# Substitutions in a nanobody designed against Legionella SixA

The target was the phosphohistidine phosphatase SixA from Legionella.

Target sequence: MKIYLVQHGACLEKTINPEQALSAEGKQAVDNLCQFLSFLKLEVHSLWHSEKLRAKQTAEALVAGLIFKGKIESRKGLAPMDAVEPIEKILKQLNQDIVLVGHMPFMGKLVAKLVVNDENQNLVSFVPGTMVCLEQDEDHAWHIQWMINPNVVNKTMLRCS

Starting nanobody, numbered sequentially along the chain: QVQLVESGGGLVQAGGSLRLSCAASGSGLRILQMGWYRQAPGKQRELVAAINAYGSIYYADSVKGRFTISRDNAKNTVYLQMNSLKPGDTAVYYCNLKAVYRDDFGLYWGQGTQVTVSS

Folding the sequences together gives this model.
Amino acid sequence: MKIYLVQHGACLEKTINPEQALSAEGKQAVDNLCQFLSFLKLEVHSLWHSEKLRAKQTAEALVAGLIFKGKIESRKGLAPMDAVEPIEKILKQLNQDIVLVGHMPFMGKLVAKLVVNDENQNLVSFVPGTMVCLEQDEDHAWHIQWMINPNVVNKTMLRCS
Amino acid sequence: QVQLVESGGGLVQAGGSLRLSCAASGSGLRILQMGWYRQAPGKQRELVAAINAYGSIYYADSVKGRFTISRDNAKNTVYLQMNSLKPGDTAVYYCNLKAVYRDDFGLYWGQGTQVTVSS
Repeated sequence: MKIYLVQHGACLEKTINPEQALSAEGKQAVDNLCQFLSFLKLEVHSLWHSEKLRAKQTAEALVAGLIFKGKIESRKGLAPMDAVEPIEKILKQLNQDIVLVGHMPFMGKLVAKLVVNDENQNLVSFVPGTMVCLEQDEDHAWHIQWMINPNVVNKTMLRCS
Repeated sequence: QVQLVESGGGLVQAGGSLRLSCAASGSGLRILQMGWYRQAPGKQRELVAAINAYGSIYYADSVKGRFTISRDNAKNTVYLQMNSLKPGDTAVYYCNLKAVYRDDFGLYWGQGTQVTVSS
């Protein structure tokens, strides 16, 4: 079982847009990520996002880069300051690959809780538009398989255009 | 409104071929993924083939090497070429879009077309 943990793309400041929609830069970064993801042919059955507009927009844009077999859902429990244990419990019961779109510090804490059972460890450096792939082995232990951020994607993909 | 026009189904003998098509329309429609699902009597609907906005293609194991998905972006049309058909391919085939329409993400389904493969 694989899960994909995503920090939403860069968003507008509240003073410019009270709902903090994705900025033009944030949209482009997610689109570039999708071009990269398309090479991986990721088969995903569920795509969950926090109730924030920036997470919703990121989740919807990601569909273009996936082999998406299910539906997008807005879920409580993925807000920046939410406790990670409720989501951890749900993930242990799933049998399908899933994308979760949310925020820091939640995503960093969730990675640390799953991988080393200590949400306070700083294991990965998230920036807006970062995706982390975790894989569960036969002993139900979680491992970081890969991570990618928009700066790496932009440099590699733009060179090829 | 988003409209899907499906065609190409019917009755065919085992070993034969059919080509399904699905044309999508709607002002402001941005297609993220197109594909075909099928549902046999008494079974759940399953994804048969899909192609995303960047050209990445998926096939179910049961159809690999026999079915080919393709698209015409100018016409917003997806095709499913079905060769070497087997009685087990008998199902209703549904065109599916995952798309943004008027800034809202949605799933759109065709009405379905019957494919019947006789032994």

All structures were computed, and the effect of each substitution was judged from a prediction of the interface rather than measured.

## 1. Y54→F

Y54, in the nanobody's CDR2, packed against target C34, Q35, S38 and A64 and hydrogen-bonded to the backbone of D31. Replacing it with phenylalanine made no appreciable difference to the prediction, and the starting sequence remained the working design.

The ring still lay against target C34, Q35 and A64, although the hydrogen bond and the S38 contact were gone. The tyrosine hydroxyl seemed to contribute little.

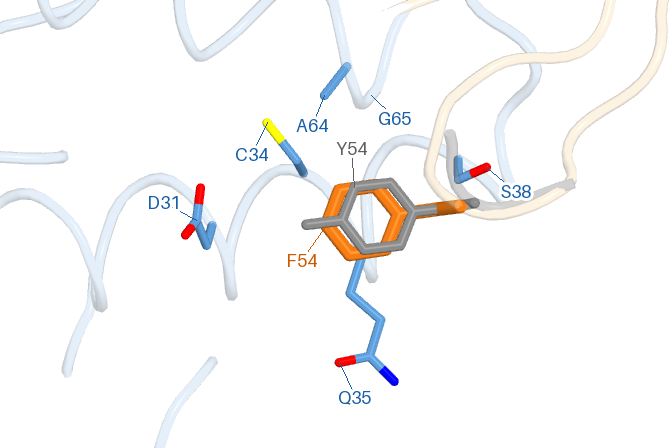
Y54→F beside target D31, C34, Q35, S38, A64 and G65, with the old side chain in gray, the new one in orange and target residues in blue. These views use one predicted model apiece and draw its polar contacts as dashes; the description keeps to bonds found in a majority of the models.

## 2. Q33→F

Q33, in CDR1, formed a hydrogen bond to the backbone of target F68. Phenylalanine here brought a large predicted loss and was not kept.

The nanobody could no longer be placed on the target with confidence. A phenyl ring cannot replace an amide as a partner for exposed backbone, and its rigid bulk may also have been hard to accommodate.

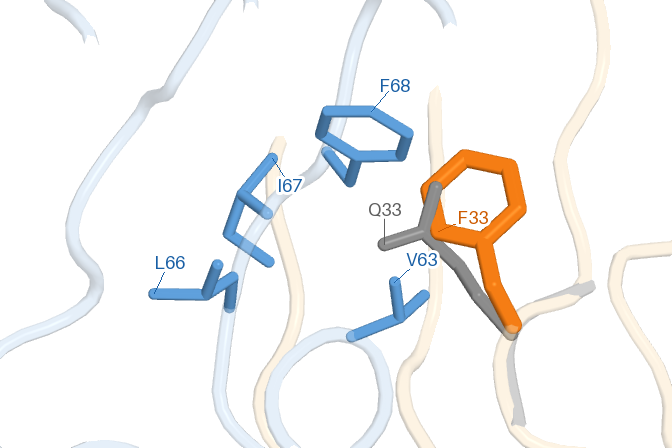
Q33→F laid onto the earlier design's pose, with target V63, L66, I67 and F68.

## 3. F105→I

In CDR3, F105 rested on target E60, V63 and I72. The isoleucine design showed a predicted loss, so phenylalanine stayed.

I105 touched the same residues, and contacts even appeared elsewhere: nanobody Y37 bonded to the backbone of target K69, Y54 reached target G65, and D104 formed a salt bridge with target K56. These contacts do not explain the loss. Possibly the β-branched side chain suited the loop or the surface less well.

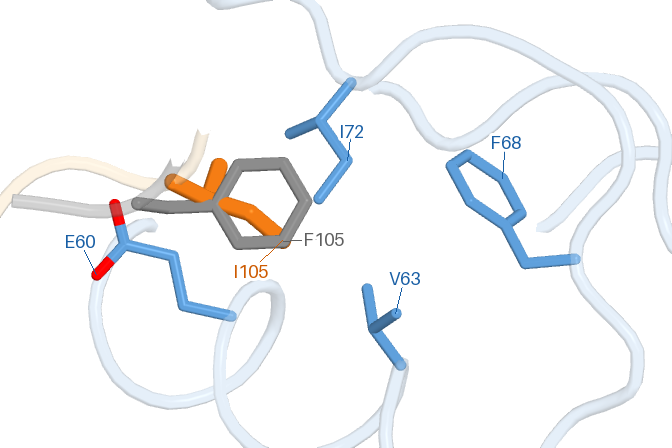
F105→I with target E60, V63, F68 and I72.

## 4. Y54→E and S56→Y

Both substitutions fell in CDR2. Y54 lay against target C34, Q35, S38 and A64 and bonded to the D31 backbone, while S56 touched target S38 and bonded to its backbone. Together they caused a large predicted loss and were discarded.

No reliable binding arrangement emerged. Glutamate may have been unwelcome near the acidic target D31, or tyrosine too bulky for the serine's place, but the two effects could not be separated.

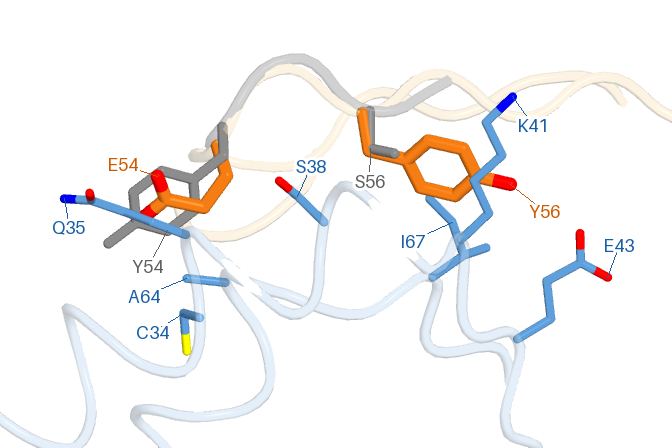
Y54→E and S56→Y with target C34, Q35, S38, K41, E43, A64 and I67.

## 5. L32→V and S56→D

This design shortened CDR1's L32, which packed on target V63 and A64, and put a charge at S56, the partner of target S38. The predicted loss was again large, leaving the working design unchanged.

The position of the nanobody became uncertain. Valine might have fallen short of the hydrophobic patch, and aspartate, which cannot donate a hydrogen bond when charged, might have been a poor stand-in for serine. Either or both could have been responsible.

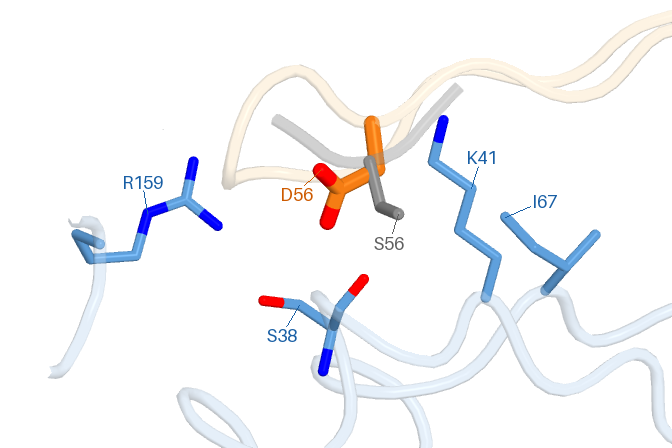
S56→D with target S38, K41, I67 and R159.

## 6. Q33→Y

Tyrosine took the place of the CDR1 glutamine that bonded to the backbone of target F68. A large predicted loss followed, and Q33 was retained.

Y33 itself bonded to that backbone and packed against F68, but its neighbors suffered: nanobody K98 lost its own bond to the F68 backbone, and F105 came away from target V63. Since both aromatic replacements fared badly, ring bulk was a likelier problem than the absence of a polar group.

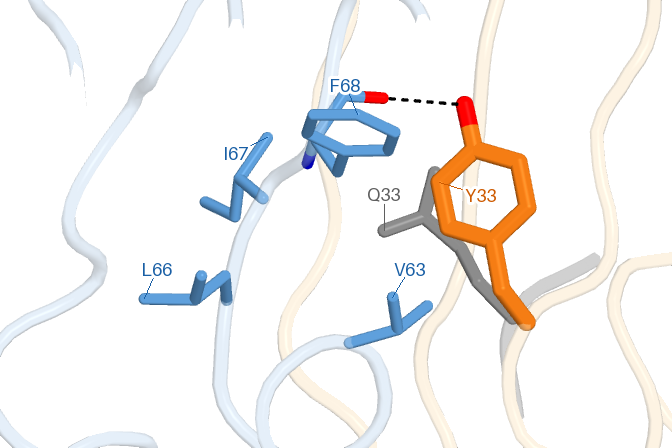
Q33→Y with target V63, L66, I67 and F68.

## 7. D103→G and L107→Q

In CDR3, D103 had no persistent contact with the target, and L107 only grazed target G70. Changing both produced a predicted gain, and this became the working design.

Q107 hydrogen-bonded to the backbone of target G70, something a leucine side chain cannot do, while G103 sat at the fringe of target K56 and E60. Glycine may have freed the loop or removed an unfavorable charge near E60. Neither substitution was tested alone, so the gain belonged to the pair.

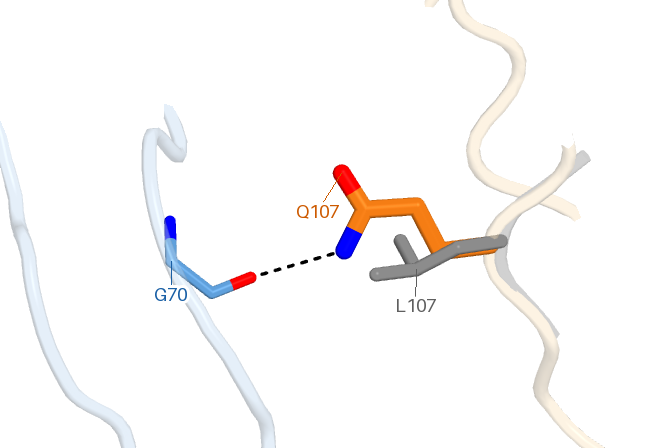
L107→Q with target G70.

## 8. L32→W and S56→Q

Larger side chains replaced both L32, the CDR1 contact with target V63 and A64, and S56, the CDR2 contact with target S38. The pair was rejected after a large predicted loss.

Both new residues kept the old contacts, Q56 added target K41, and nanobody Y54 reached target G65. However, nanobody N52 and A53 no longer packed on target A64, and N52 lost its bond to that residue's backbone. The added bulk at one or both positions may have eased the middle of CDR2 off the helix.

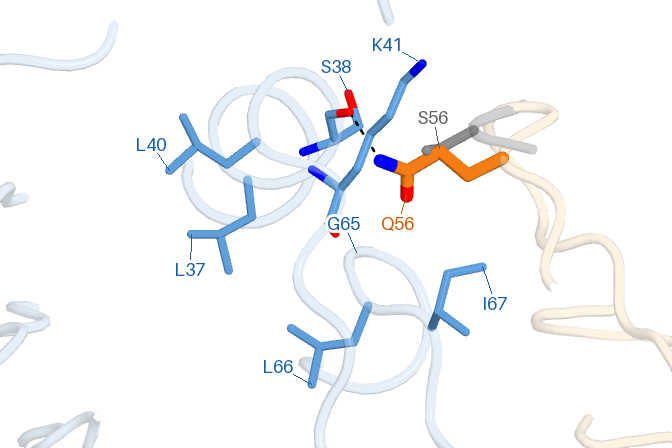
S56→Q with target L37, S38, L40, K41, G65, L66 and I67.

## 9. N52→T

N52, in CDR2, packed on target A64 and bonded to the backbones of A64 and L66, where a helix gives way to a loop. With threonine the prediction was essentially level, and the working design stood.

The nanobody nevertheless adopted a different pose, in which T52 touched and hydrogen-bonded to target D31. The result therefore did not show that threonine could do the asparagine's job. The amide may have helped to specify the original orientation.

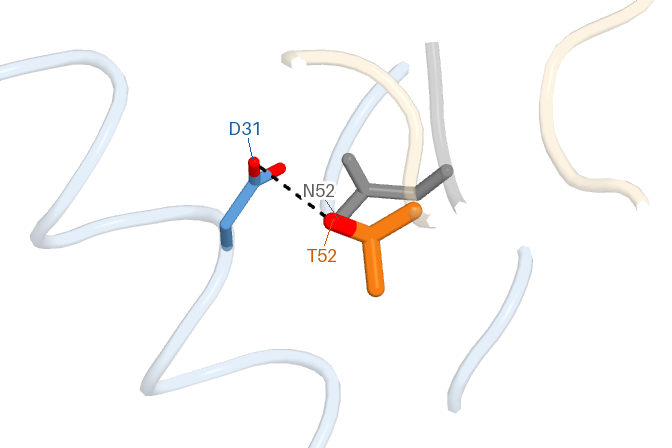
N52→T beside target D31, with the old nanobody laid onto the new pose.

## 10. F105→W

Tryptophan enlarged the CDR3 ring that sat on target E60, V63 and I72. There was neither a clear predicted gain nor a loss, and it was not adopted.

W105 packed on target E60, F68, K71 and I72 and made a backbone hydrogen bond to E60. Meanwhile nanobody K98 lost touch with target V63, and Q107 lost its bond to target G70. The indole's wider reach was perhaps offset by these disturbances.

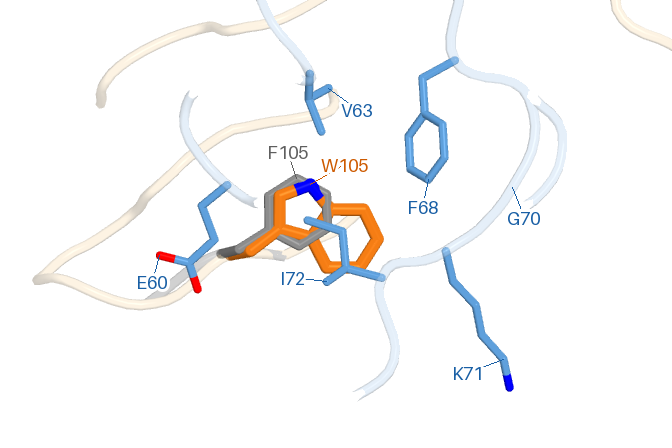
F105→W with target E60, V63, F68, G70, K71 and I72.

## 11. F105→L

The same phenylalanine, against target E60, V63 and I72, was next changed to leucine. This gave a predicted gain and was carried into the working design.

L105 settled against target A59, E60 and I72, and the surrounding interface adjusted. Nanobody R30 formed a salt bridge with target E60, L32 also packed on E60, and Q33 met target I67. Nanobody S56 left target S38, and the bond from Q107 to target G70 disappeared, suggesting that neither contact was essential. Leucine and isoleucine have the same size, so their opposite outcomes pointed to shape: branching farther from the backbone may have allowed a closer seating.

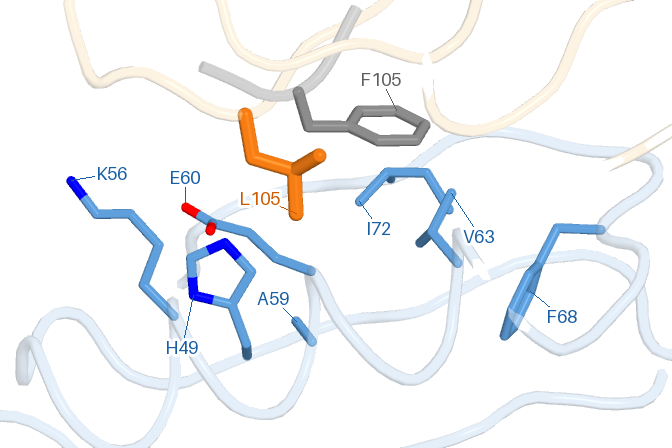
F105→L with target H49, K56, A59, E60, V63, F68 and I72.

## 12. Y54→S

In the working design, CDR2's Y54 now covered target D31, C34, Q35, A64 and G65, hydrogen-bonded to D31, and made a backbone-to-backbone bond with A64. Cutting it down to serine left the prediction much as it was, and tyrosine stayed.

Only the backbone bond with target A64 survived. The ring's extensive packing was apparently dispensable, and the main chain may have been what mattered here.

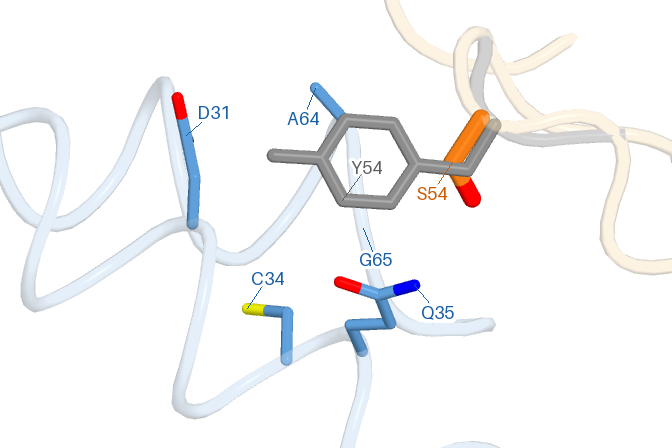
Y54→S with target D31, C34, Q35, A64 and G65.

## 13. R30→E and N52→D

R30, in CDR1, formed the salt bridge with target E60. N52, in CDR2, packed on target A64, G65 and I67 and bonded to the backbones of G65 and L66. Making both acidic led to a large predicted loss, and neither change was kept.

The prediction settled on no trustworthy pose. E30 would have faced a like charge, and D52 lacked the amide NH₂ that can donate to backbone carbonyls. Both explanations were plausible, and this design could not distinguish them.

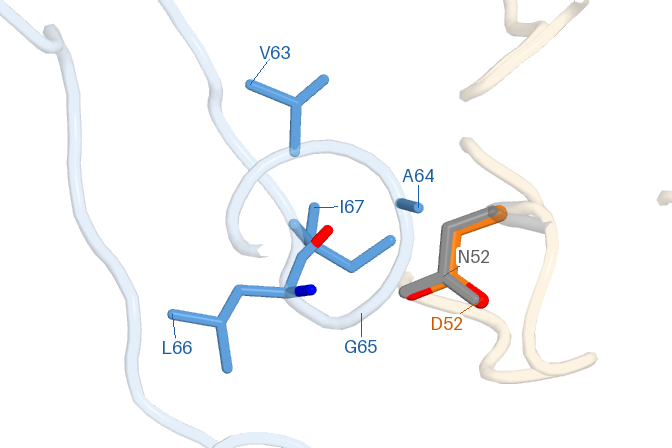
N52→D laid onto the earlier design's pose, with target V63, A64, G65, L66 and I67.

## 14. L32→F

L32, in CDR1, lay against target E60, V63 and A64. Phenylalanine proved roughly neutral in the prediction and did not displace it.

F32 kept target V63 and A64 and extended to F68 and I72, while nanobody Y54 reached target S38 and L105 reached target V63. In exchange, the salt bridge from nanobody R30 to target E60 broke, and nanobody Q33 and A50 left target I67. Extra hydrophobic packing seemed to balance what was given up.

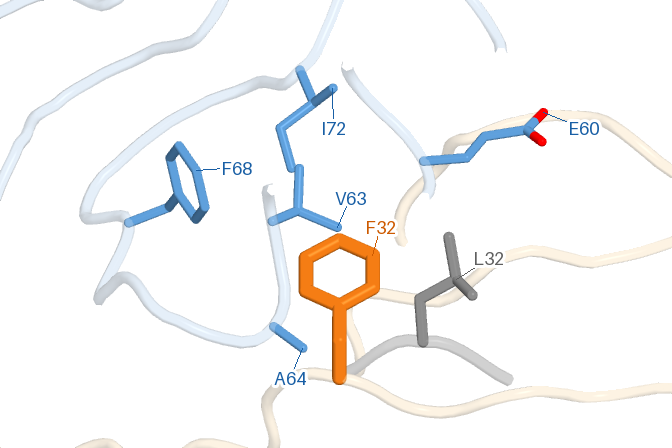
L32→F with target E60, V63, A64, F68 and I72.

## 15. A50→M and G103→K

A50, in CDR2, packed on target I67, and the backbone of CDR3's G103 hydrogen-bonded to target K56. Lengthening both residues incurred a large predicted loss, so the working design was unchanged.

M50 still touched target I67, but K103 found no stable partner. Nanobody Q33 shifted from target I67 to V63, bonding to the V63 and L66 backbones, and both R30 and L32 lost target E60. Methionine may have crowded Q33, or lysine may have altered the loop and been repelled by target K56. The loss could not be assigned to either alone.

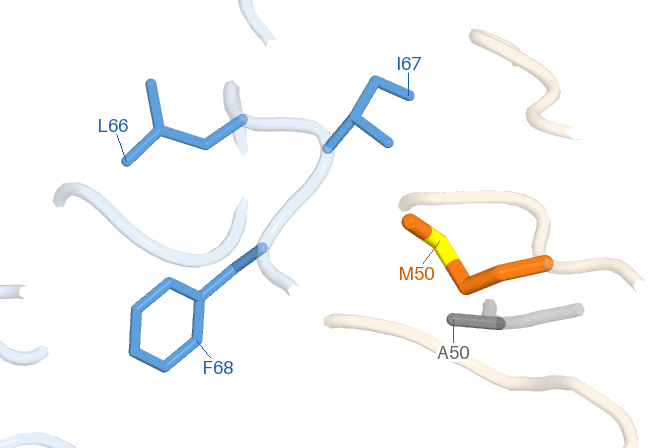
A50→M with target L66, I67 and F68.

## 16. Y54→W

Tryptophan replaced the CDR2 tyrosine that spanned target D31, C34, Q35, A64 and G65, with hydrogen bonds to D31 and the A64 backbone. The prediction hardly moved, and Y54 was retained.

W54 preserved the packing and the backbone bond with target A64, but not the bond to D31. As with phenylalanine and serine, the choice of uncharged side chain appeared to matter little.

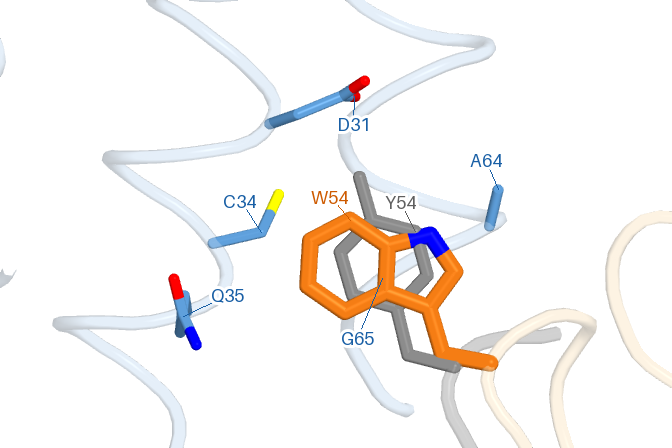
Y54→W with target D31, C34, Q35, A64 and G65.

## The final design

The best design overall was design 11, carrying D103→G, F105→L and L107→Q. It showed a large predicted gain over the starting nanobody, and its interface was modelled with confidence.

Final sequence: QVQLVESGGGLVQAGGSLRLSCAASGSGLRILQMGWYRQAPGKQRELVAAINAYGSIYYADSVKGRFTISRDNAKNTVYLQMNSLKPGDTAVYYCNLKAVYRGDLGQYWGQGTQVTVSS

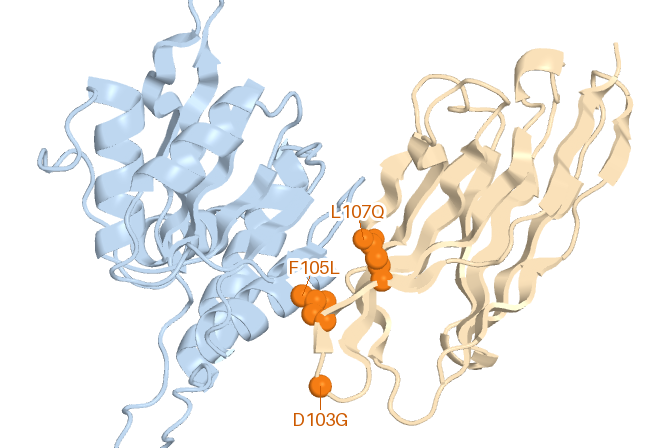
The whole final complex, with the target in pale blue, the nanobody in pale orange and the side chains that differ from the start as orange spheres.

## What SixA wants from a binder

The modelled interface centered on the target helix from K56 to G65, the following loop and I72. Much of it was exposed backbone, and the predictions favor compact polar partners for it: nanobody Q33 at target F68, and N52 at target G65 and L66. Nanobody K98 packed across target V63, F68 and I72 and bonded to the G70 backbone, while Y37, L47 and Y58 surrounded target K69, though none of these was varied.

On the hydrophobic patches, the predictions favor leucine at nanobody position 105 over aromatic residues and especially isoleucine, and leucine or phenylalanine at 32. They favor glycine at 103 together with glutamine at 107, even though the Q107 hydrogen bond did not persist. The final model also paired nanobody R30 with target E60 and nanobody D104 with target K56, which suggests keeping those charges. Nanobody position 54 accepted small and large uncharged residues alike.

The clearest thing to avoid is an aromatic residue at nanobody position 33. With less certainty, because they were tried only in pairs, the predictions disfavor acids at 30, 52, 54 and 56, more bulk at 50 and 56, valine or tryptophan at 32, and lysine at 103. Overall, they favor side chains that let the neighboring loops stay seated over those that simply touch more of the target.